Interviewer: A methionine sits in a loop of our target, between a strand and a helix. The target is a MerR family transcriptional regulator from Corynebacterium durum, and the design is a 77-residue minibinder.

Target sequence: MDNQELLIGQLASATGVSVRSLRHYEKCGLITSTRMSNGYRCFSPTTINTVTRITMLLDAGFSLRAAAIILPCFELDDEGSVRVGMCPDVAREVRASLRDISRQAKKLKARREAIIKLAESGVGESLD

Starting binder: PSYKEALEEIRDEAYEVIEMTIEDIHNNGGKVTPSDRILLQFLFGILQALASHPLMDRAAIMAKIKELRDKLAEVVN

Folding the sequences together gives this model.
Amino acid sequence: MDNQELLIGQLASATGVSVRSLRHYEKCGLITSTRMSNGYRCFSPTTINTVTRITMLLDAGFSLRAAAIILPCFELDDEGSVRVGMCPDVAREVRASLRDISRQAKKLKARREAIIKLAESGVGESLD
Amino acid sequence: PSYKEALEEIRDEAYEVIEMTIEDIHNNGGKVTPSDRILLQFLFGILQALASHPLMDRAAIMAKIKELRDKLAEVVN
């Protein structure tokens, strides 16, 4: 009857996330297991969506701590539409994280522009 | 006052990050990396959620979303 339940290794395969990371997410309360009749941990198939949303946040540059604050207020419906409860704690964390992401992006852009200017100015300018 | 301001800053930062990502895609010959796809999906989702928030101007945010999606479509192909 629980043939749709996932062992942690199957969840790892389905999401591309290591077992060690998944255990860490569970310890942080971001995903929840239940016990099968044989005593093994298993996860609802809906946990794939939860891990996918965690991965989205991490790949976007949020820390796991930020993801833990955002995720409980972050829902994805059957059509892929996002619903976010932007309470003060969530808003503060999202704001801080986006500012860091934006700052890193601006630094990389500035480095690229500096390298291009060096290439345009000619590196072999005569020695004086 | 700080809550509404935080929502407005999230909106503005999301706009900025999306625009920078579009520029990066353009500079990469119109190729969208898996990370860029995920980031854009999330940020447009955030903007959609903000558009539905009682404290935010839905029409203004939806208009900006359309503008950004049009810019993205222009550089991907």
């Amino acid at each position: 009857m629980d043939n749709q339940e996932l062992l942690i290794g199957q969840l790892a395969s389905a999401t591309g996330v290591s077992v060690r990371s998944l255990r860490h997410y569970e310890k942080c309360g971001l995903i929840t297991s239940t016990r099968m009749s044989n005593g093994y941990r298993c996860f609802s198939p809906t946990t794939i969506n939860t891990v996918t949303r965690i991965t989205m946040l991490l790949d976007a540059g949020f820390s796991l701590r930020a993801a833990a604050i955002i995720l409980p207020c972050f829902e994805l419906d059957d059509e892929g539409s996002v619903r976010v409860g932007m309470c003060p704690d969530v808003a503060r964390e999202v704001r801080a994280s986006l500012r860091d992401i934006s700052r890193q992006a601006k630094k990389l852009k500035a480095r690229r522009e500096a390298i291009i200017k060096l290439a345009e100015s000619g590196v072999g300018e005569s020695l004086d | 006052p700080s809550y509404k301001e935080a929502l407005e800053e999230i909106r503005d930062e999301a706009y900025e990050v999306i625009e920078m990502t579009i520029e990066d895609i353009h500079n990469n010959g119109g190729k969208v990396t898996p990370s860029d796809r995920i980031l854009l999906q999330f940020l447009f989702g955030i903007l959609q959620a903000l558009a539905s928030h009682p404290l935010m101007d839905r029409a203004a945010i939806m208009a900006k979303i359309k503008e950004l999606r049009d810019k993205l479509a222009e550089v991907v192909n």

How does the binder meet that methionine?

Designer: Binder Y3, L7 and I10 gather around it, at target M86. The rest of the binder's first helix follows a target helix, while its second helix covers a hydrophobic patch. All structures and outcomes here are computed predictions, with no laboratory measurement behind them.

Interviewer: We compare each variant with the parent sequence, the best so far. In the first helix, binder D24 grazes target R112. Would you expect D24I to help engagement?

Designer: No, predicted engagement seems unaffected. Isoleucine finds no lasting contact, suggesting this position contributes little, though binder E9 gains a salt bridge to target R99.

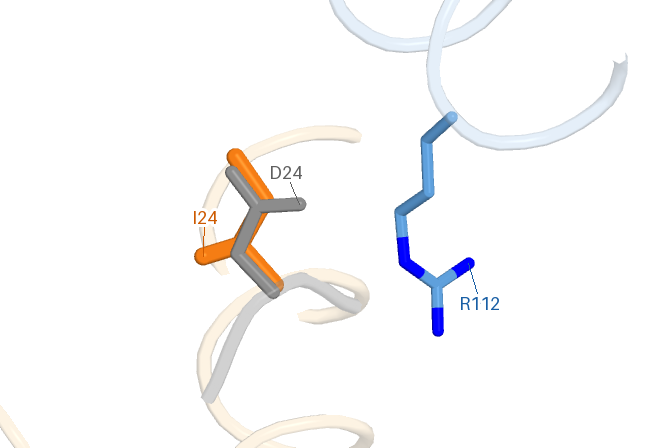
Binder D24I near target R112, with the old side chain gray, the new one orange and target residues blue. Only one of the repeated predictions is pictured each time, with dashes for its possible hydrogen bonds; the description keeps to bonds found in a majority of the models.

Interviewer: In the second helix, G45 just reaches target V82. Suppose G45R were present. Would this be a poorer binder?

Designer: Yes, a far poorer one is predicted. No reliable bound arrangement emerges, so I can only infer that arginine lacks room where glycine fits.

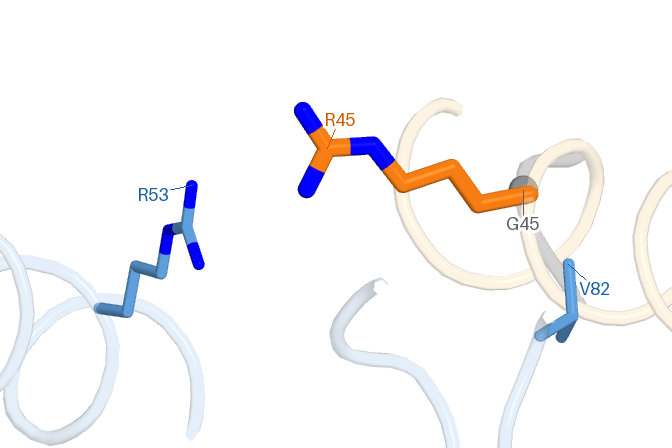
Binder G45R with target R53 and V82.

Interviewer: First-helix E23 forms a salt bridge with target K109. Does E23A damage binding?

Designer: It doesn't; predicted binding is stable. The bridge disappears, so it appears dispensable. Elsewhere, binder I46 meets target V84, and binder E13 leaves target L98.

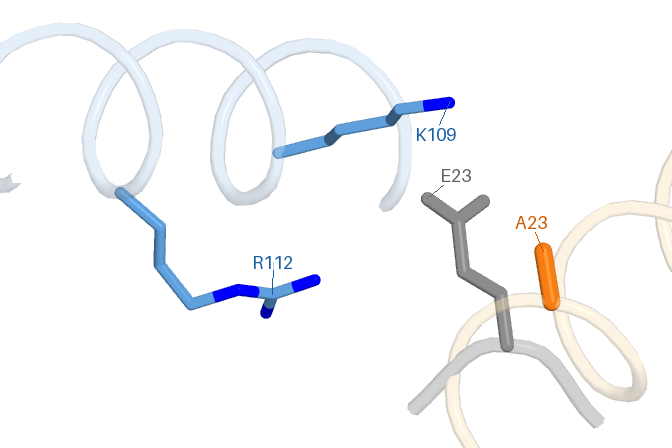
Binder E23A with target K109 and R112.

Interviewer: On the same helix, E16 pairs with target K106. Is binding preserved, improved or reduced following E16D?

Designer: Preserved, in the prediction. The shorter aspartate keeps the charge and the salt bridge, and binder I46 again meets target V84.

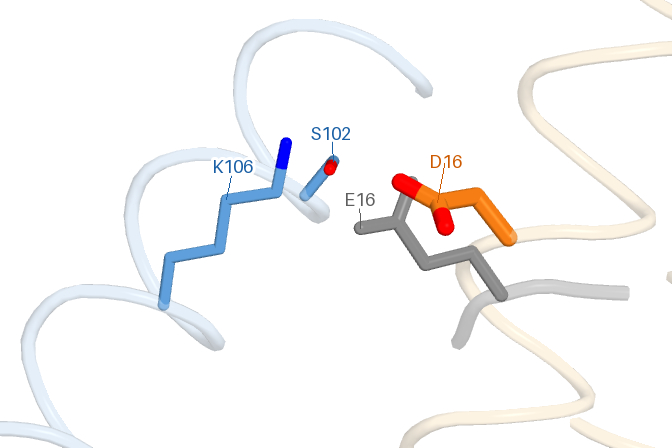
Binder E16D with target S102 and K106.

Interviewer: Second-helix A49 lightly brushes target V84. What is the expected outcome of A49S?

Designer: Likely much improved, and this becomes the parent sequence. Serine hydrogen-bonds to the backbone of V84, while binder I46 settles against target V84 and M86. The small hydroxyl probably secures the helix to the target strand. The I46 contact with V84 is unlikely to explain this alone, since it also appears in neutral variants.

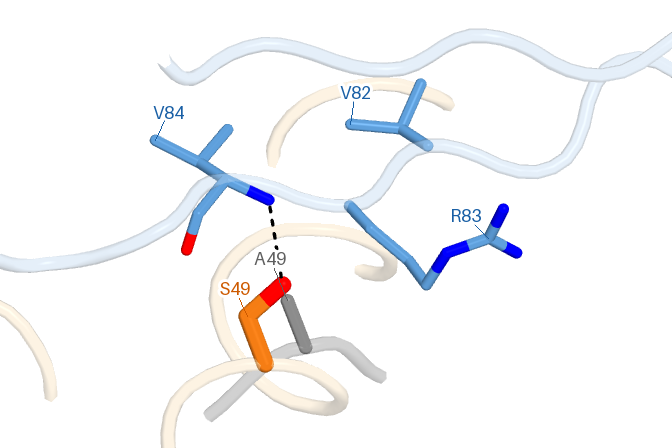
Binder A49S with target V82, R83 and V84.

Interviewer: Binder D24 now forms a salt bridge with target R112. Would you expect D24Y to help?

Designer: No, modelled engagement is about the same. Tyrosine lies against R112, perhaps compensating for the lost charge pair, and binder E13 loses touch with target L98.

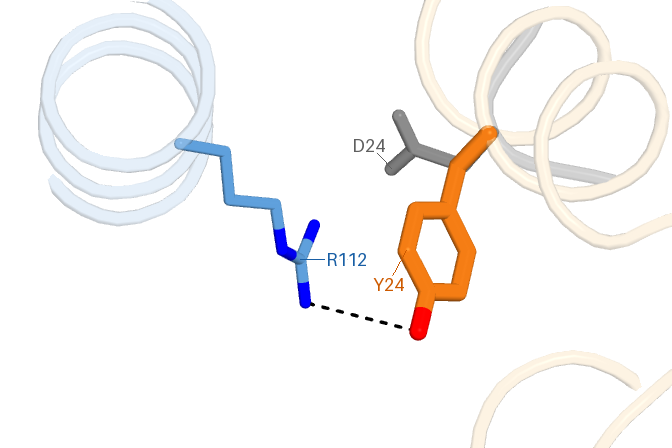
Binder D24Y with target R112.

Interviewer: Suppose E23D shortened the binder side chain that bridges to target K109. Would binding be poorer?

Designer: No, it should be about as good as before. Aspartate hardly reaches K109, which again suggests that bridge is optional.

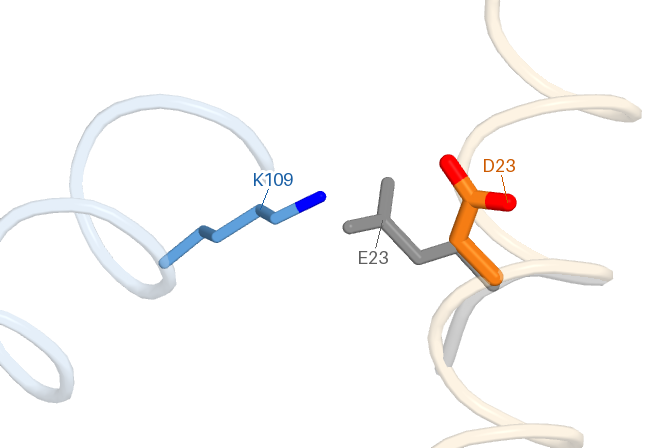
Binder E23D with target K109.

Interviewer: First-helix L7 rests against target M86. Assess whether L7F damages binding.

Designer: It does; predicted binding suffers greatly. Phenylalanine still touches M86, but binder Y3 loses target A91 and binder I46 loses target V84. The bulky ring may disturb the fit of both helices.

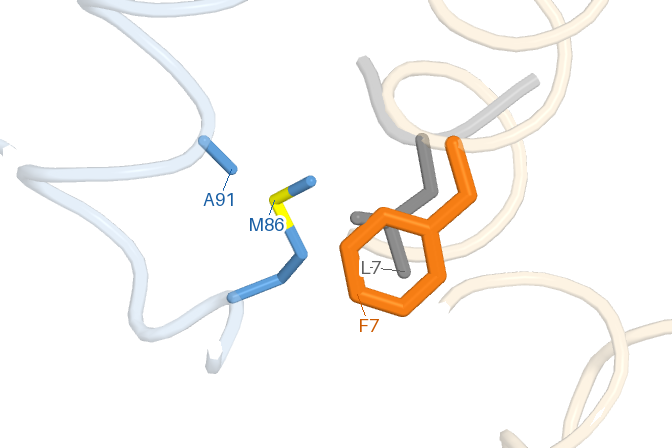
Binder L7F with target M86 and A91.

Interviewer: E16Q removes the binder charge paired with target K106. Is binding preserved, improved or reduced?

Designer: It is predicted to be preserved. Glutamine hydrogen-bonds to K106, so a neutral polar partner seems sufficient.

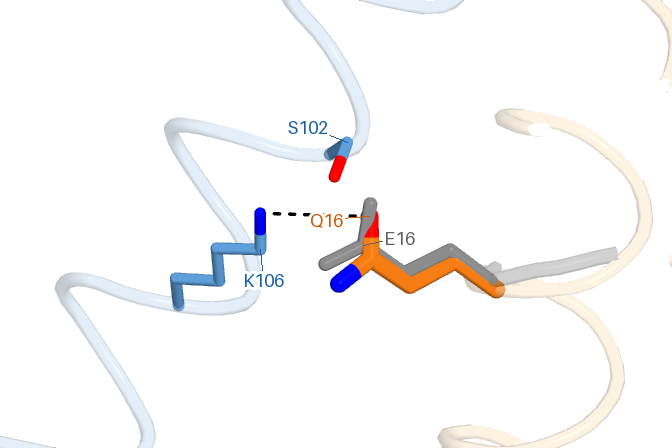
Binder E16Q with target S102 and K106.

Interviewer: First-helix I10 nestles among target A91, V94 and R95. What do you expect from I10A?

Designer: Binding likely comparable to the parent sequence. Alanine keeps only R95, but binder A6 and L7 reach target A91, and binder I46 shifts from target M86 to V94. Neighbours may be compensating, although binder E13 loses its hydrogen bond to target S102.

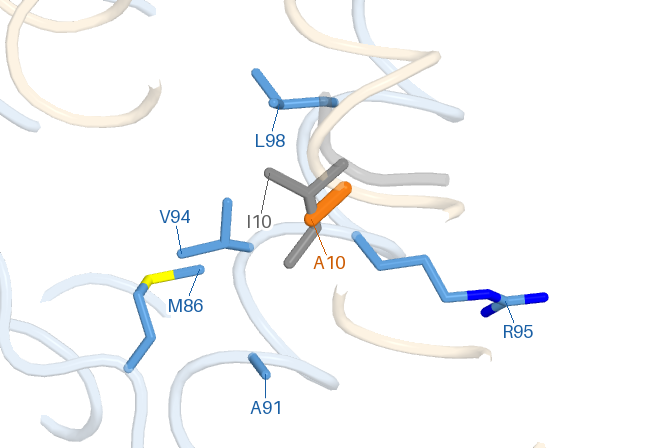
Binder I10A with target M86, A91, V94, R95 and L98.

Interviewer: Early in the first helix, Y3 hydrogen-bonds to the backbone of target M86 and lies against M86, C87, P88 and A91. Would Y3W help engagement?

Designer: No, it is predicted to hinder engagement severely. Tryptophan touches the same residues but loses the hydrogen bond, which points to the tyrosine hydroxyl as the important feature.

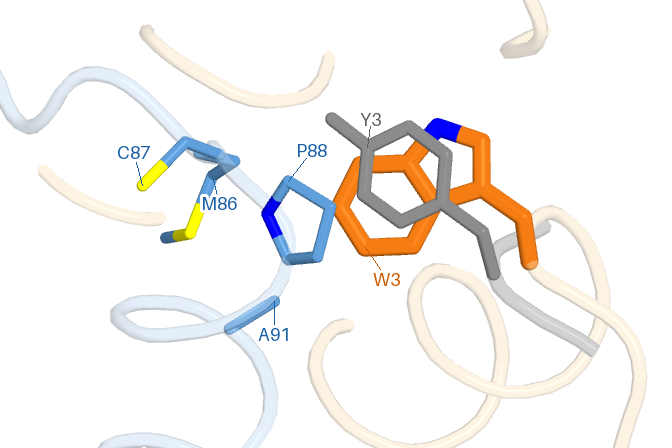
Binder Y3W with target M86, C87, P88 and A91.

Interviewer: Return to binder I10, against target A91, V94 and R95. Suppose I10L were present. Would this be a poorer binder?

Designer: Yes, far poorer by prediction. Leucine keeps those contacts and adds target M86. Binder Y3 loses target A91, and target S102 loses its hydrogen bond from binder E13 and its contact with binder V17. Meanwhile binder E13, V17 and S35 gain contacts with target R95, L98 and D59, respectively. Since alanine is tolerated, leucine's different branching may push the helix out of position.

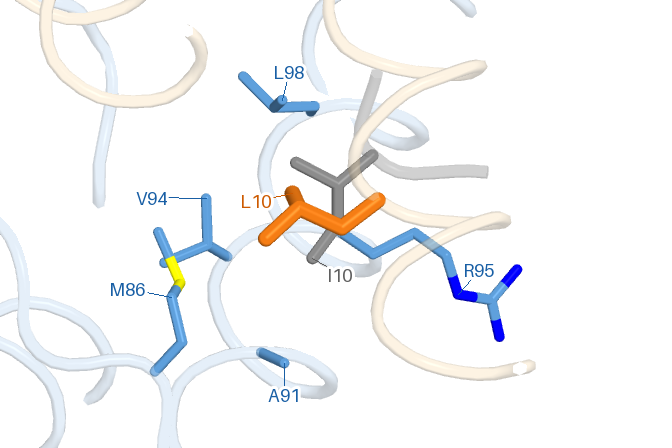
Binder I10L with target M86, A91, V94, R95 and L98.

Interviewer: Late in the first helix, N27 has no persistent target contact. Does N27H damage binding?

Designer: It doesn't; computed binding holds steady. Histidine finds no partner either, probably because the position lies outside the interface.

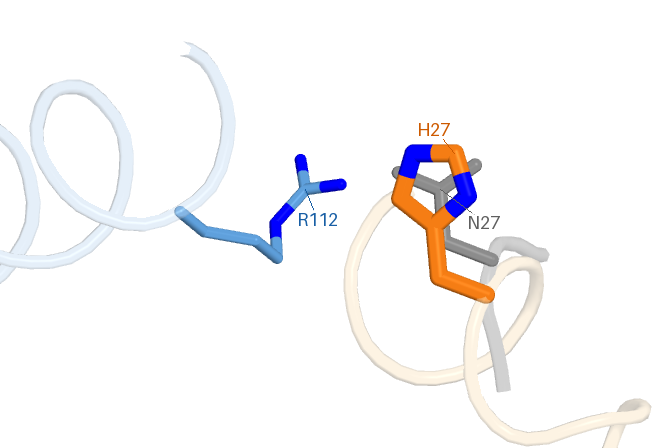
Binder N27H with target R112.

Interviewer: Second-helix L39 leans on target A60. Is binding preserved, improved or reduced following L39F?

Designer: Preserved, as modelled. Phenylalanine keeps A60 and adds target I101, but binder F42 loses target V84 and binder L43 loses target L98. The gain and losses may cancel.

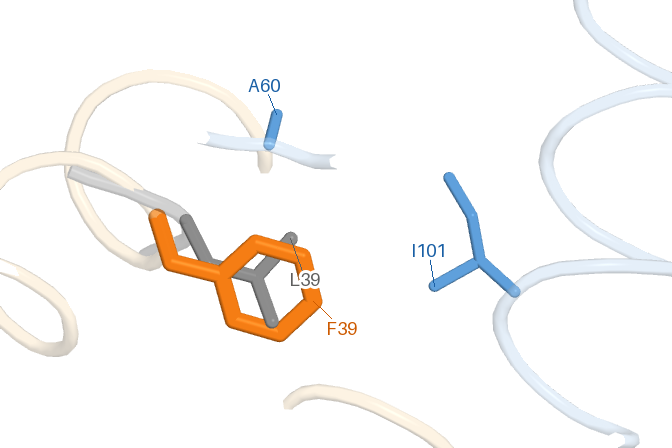
Binder L39F with target A60 and I101.

Interviewer: Its neighbour I38 touches target M56 and D59. What is the expected outcome of I38A?

Designer: Likely improved, and the replacement joins A49S in the parent sequence. Alanine touches target M56, D59 and A60, and binder S35 hydrogen-bonds to the D59 backbone. A smaller side chain plausibly lets this end of the helix sit closer, though binder Y3 loses target C87 and A91.

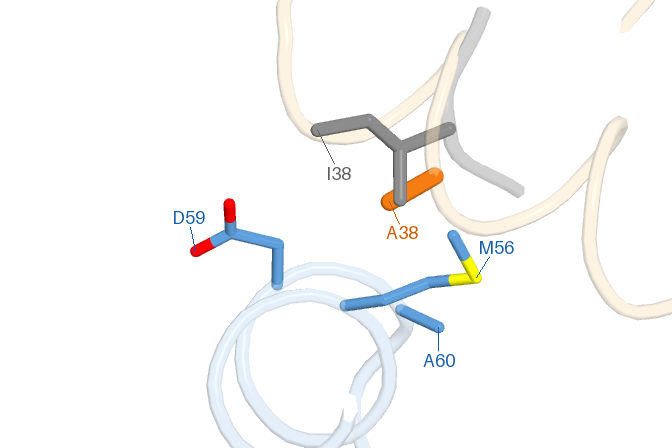
Binder I38A with target M56, D59 and A60.

Interviewer: First-helix V17 contacts target S102. Would you expect V17L to help?

Designer: No, predicted engagement seems unaffected. Leucine also reaches target L98 and I101, but binder M20 loses S102, so the packing may simply be redistributed.

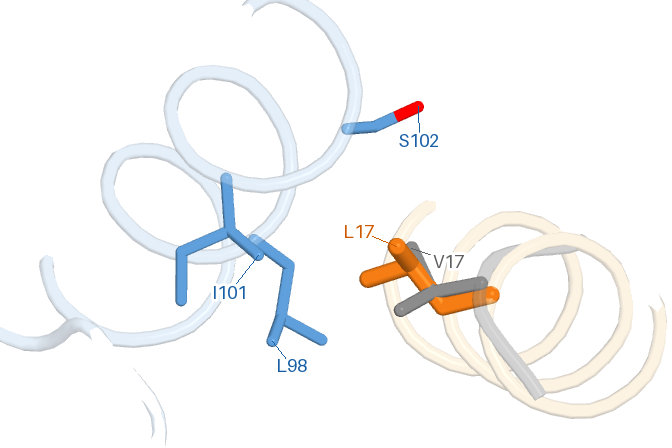
Binder V17L with target L98, I101 and S102.

Interviewer: First-helix A6 skims target R95. Suppose A6I were present. Would binding be poorer?

Designer: No, I expect it to be about as good as before. Isoleucine rests on target A91 and R95, while binder P1 loses R95, perhaps an even exchange.

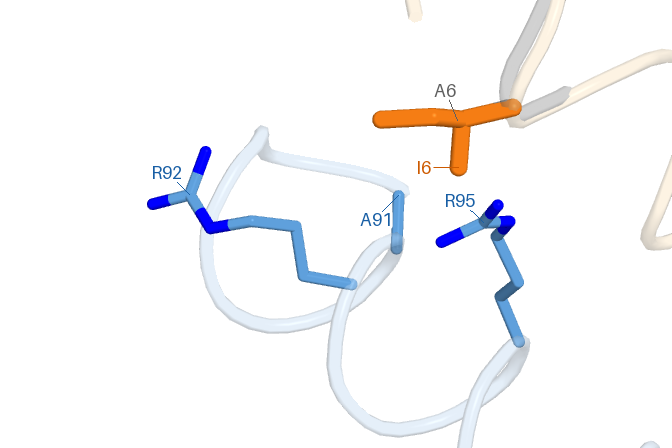
Binder A6I with target A91, R92 and R95.

Interviewer: One turn along, binder E9 lies against target R95 and forms a salt bridge with it. Assess whether E9D damages binding.

Designer: It doesn't; predicted binding is stable. Aspartate keeps both interactions, probably because the flexible arginine accommodates a shorter partner.

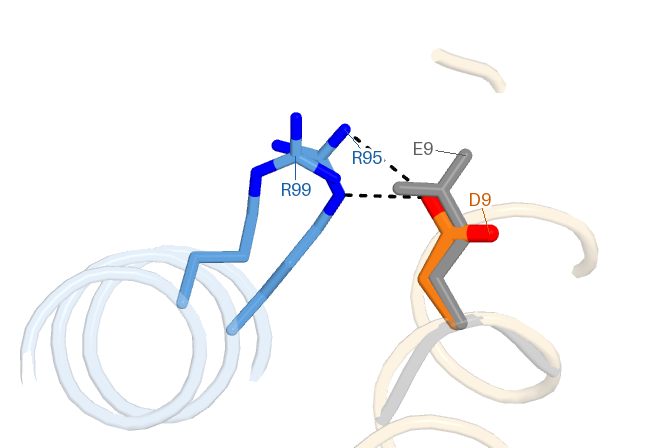
Binder E9D with target R95 and R99.

Interviewer: Which variant ranks best overall?

Designer: The one carrying A49S and I38A. It is predicted to bind far better than the starting design, with a confidently modelled interface.

Its sequence is: PSYKEALEEIRDEAYEVIEMTIEDIHNNGGKVTPSDRALLQFLFGILQSLASHPLMDRAAIMAKIKELRDKLAEVVN

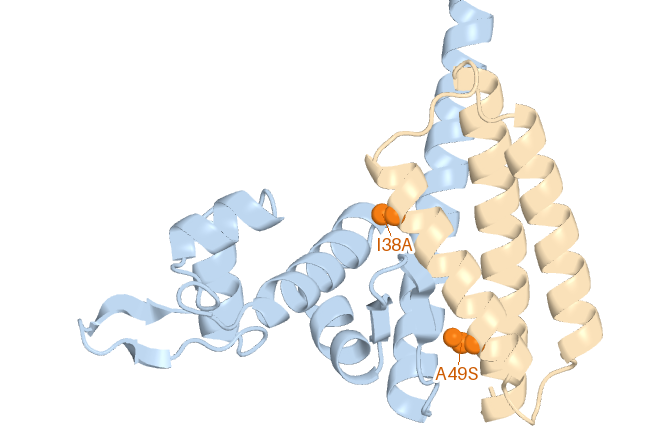
The whole final complex, with the target pale blue, the binder pale orange and the changed side chains, A38 and S49, as orange spheres.

Interviewer: What does this target want from a binder?

Designer: The predictions favor hydroxyls that reach its backbone: binder Y3 to target M86, and binder S49 to target V84. Around M86 they favor aliphatic side chains, with leucine at binder position 7 and isoleucine at 10, although alanine is tolerated at 10. Binder I46 and L50 also touch M86, and binder F42 covers target L57, F62, F74, V82 and V84, but no variant tests those binder positions.

They also favor small residues where the second helix approaches the target, alanine at 38 and glycine at 45. Binder positions 6, 9, 16, 17, 23, 24, 27 and 39 accept the replacements tried without clear benefit, so extra contact alone is a poor guide. The things to avoid, by these predictions, are arginine at 45, phenylalanine at 7, leucine at 10, and trading the tyrosine at 3 for tryptophan.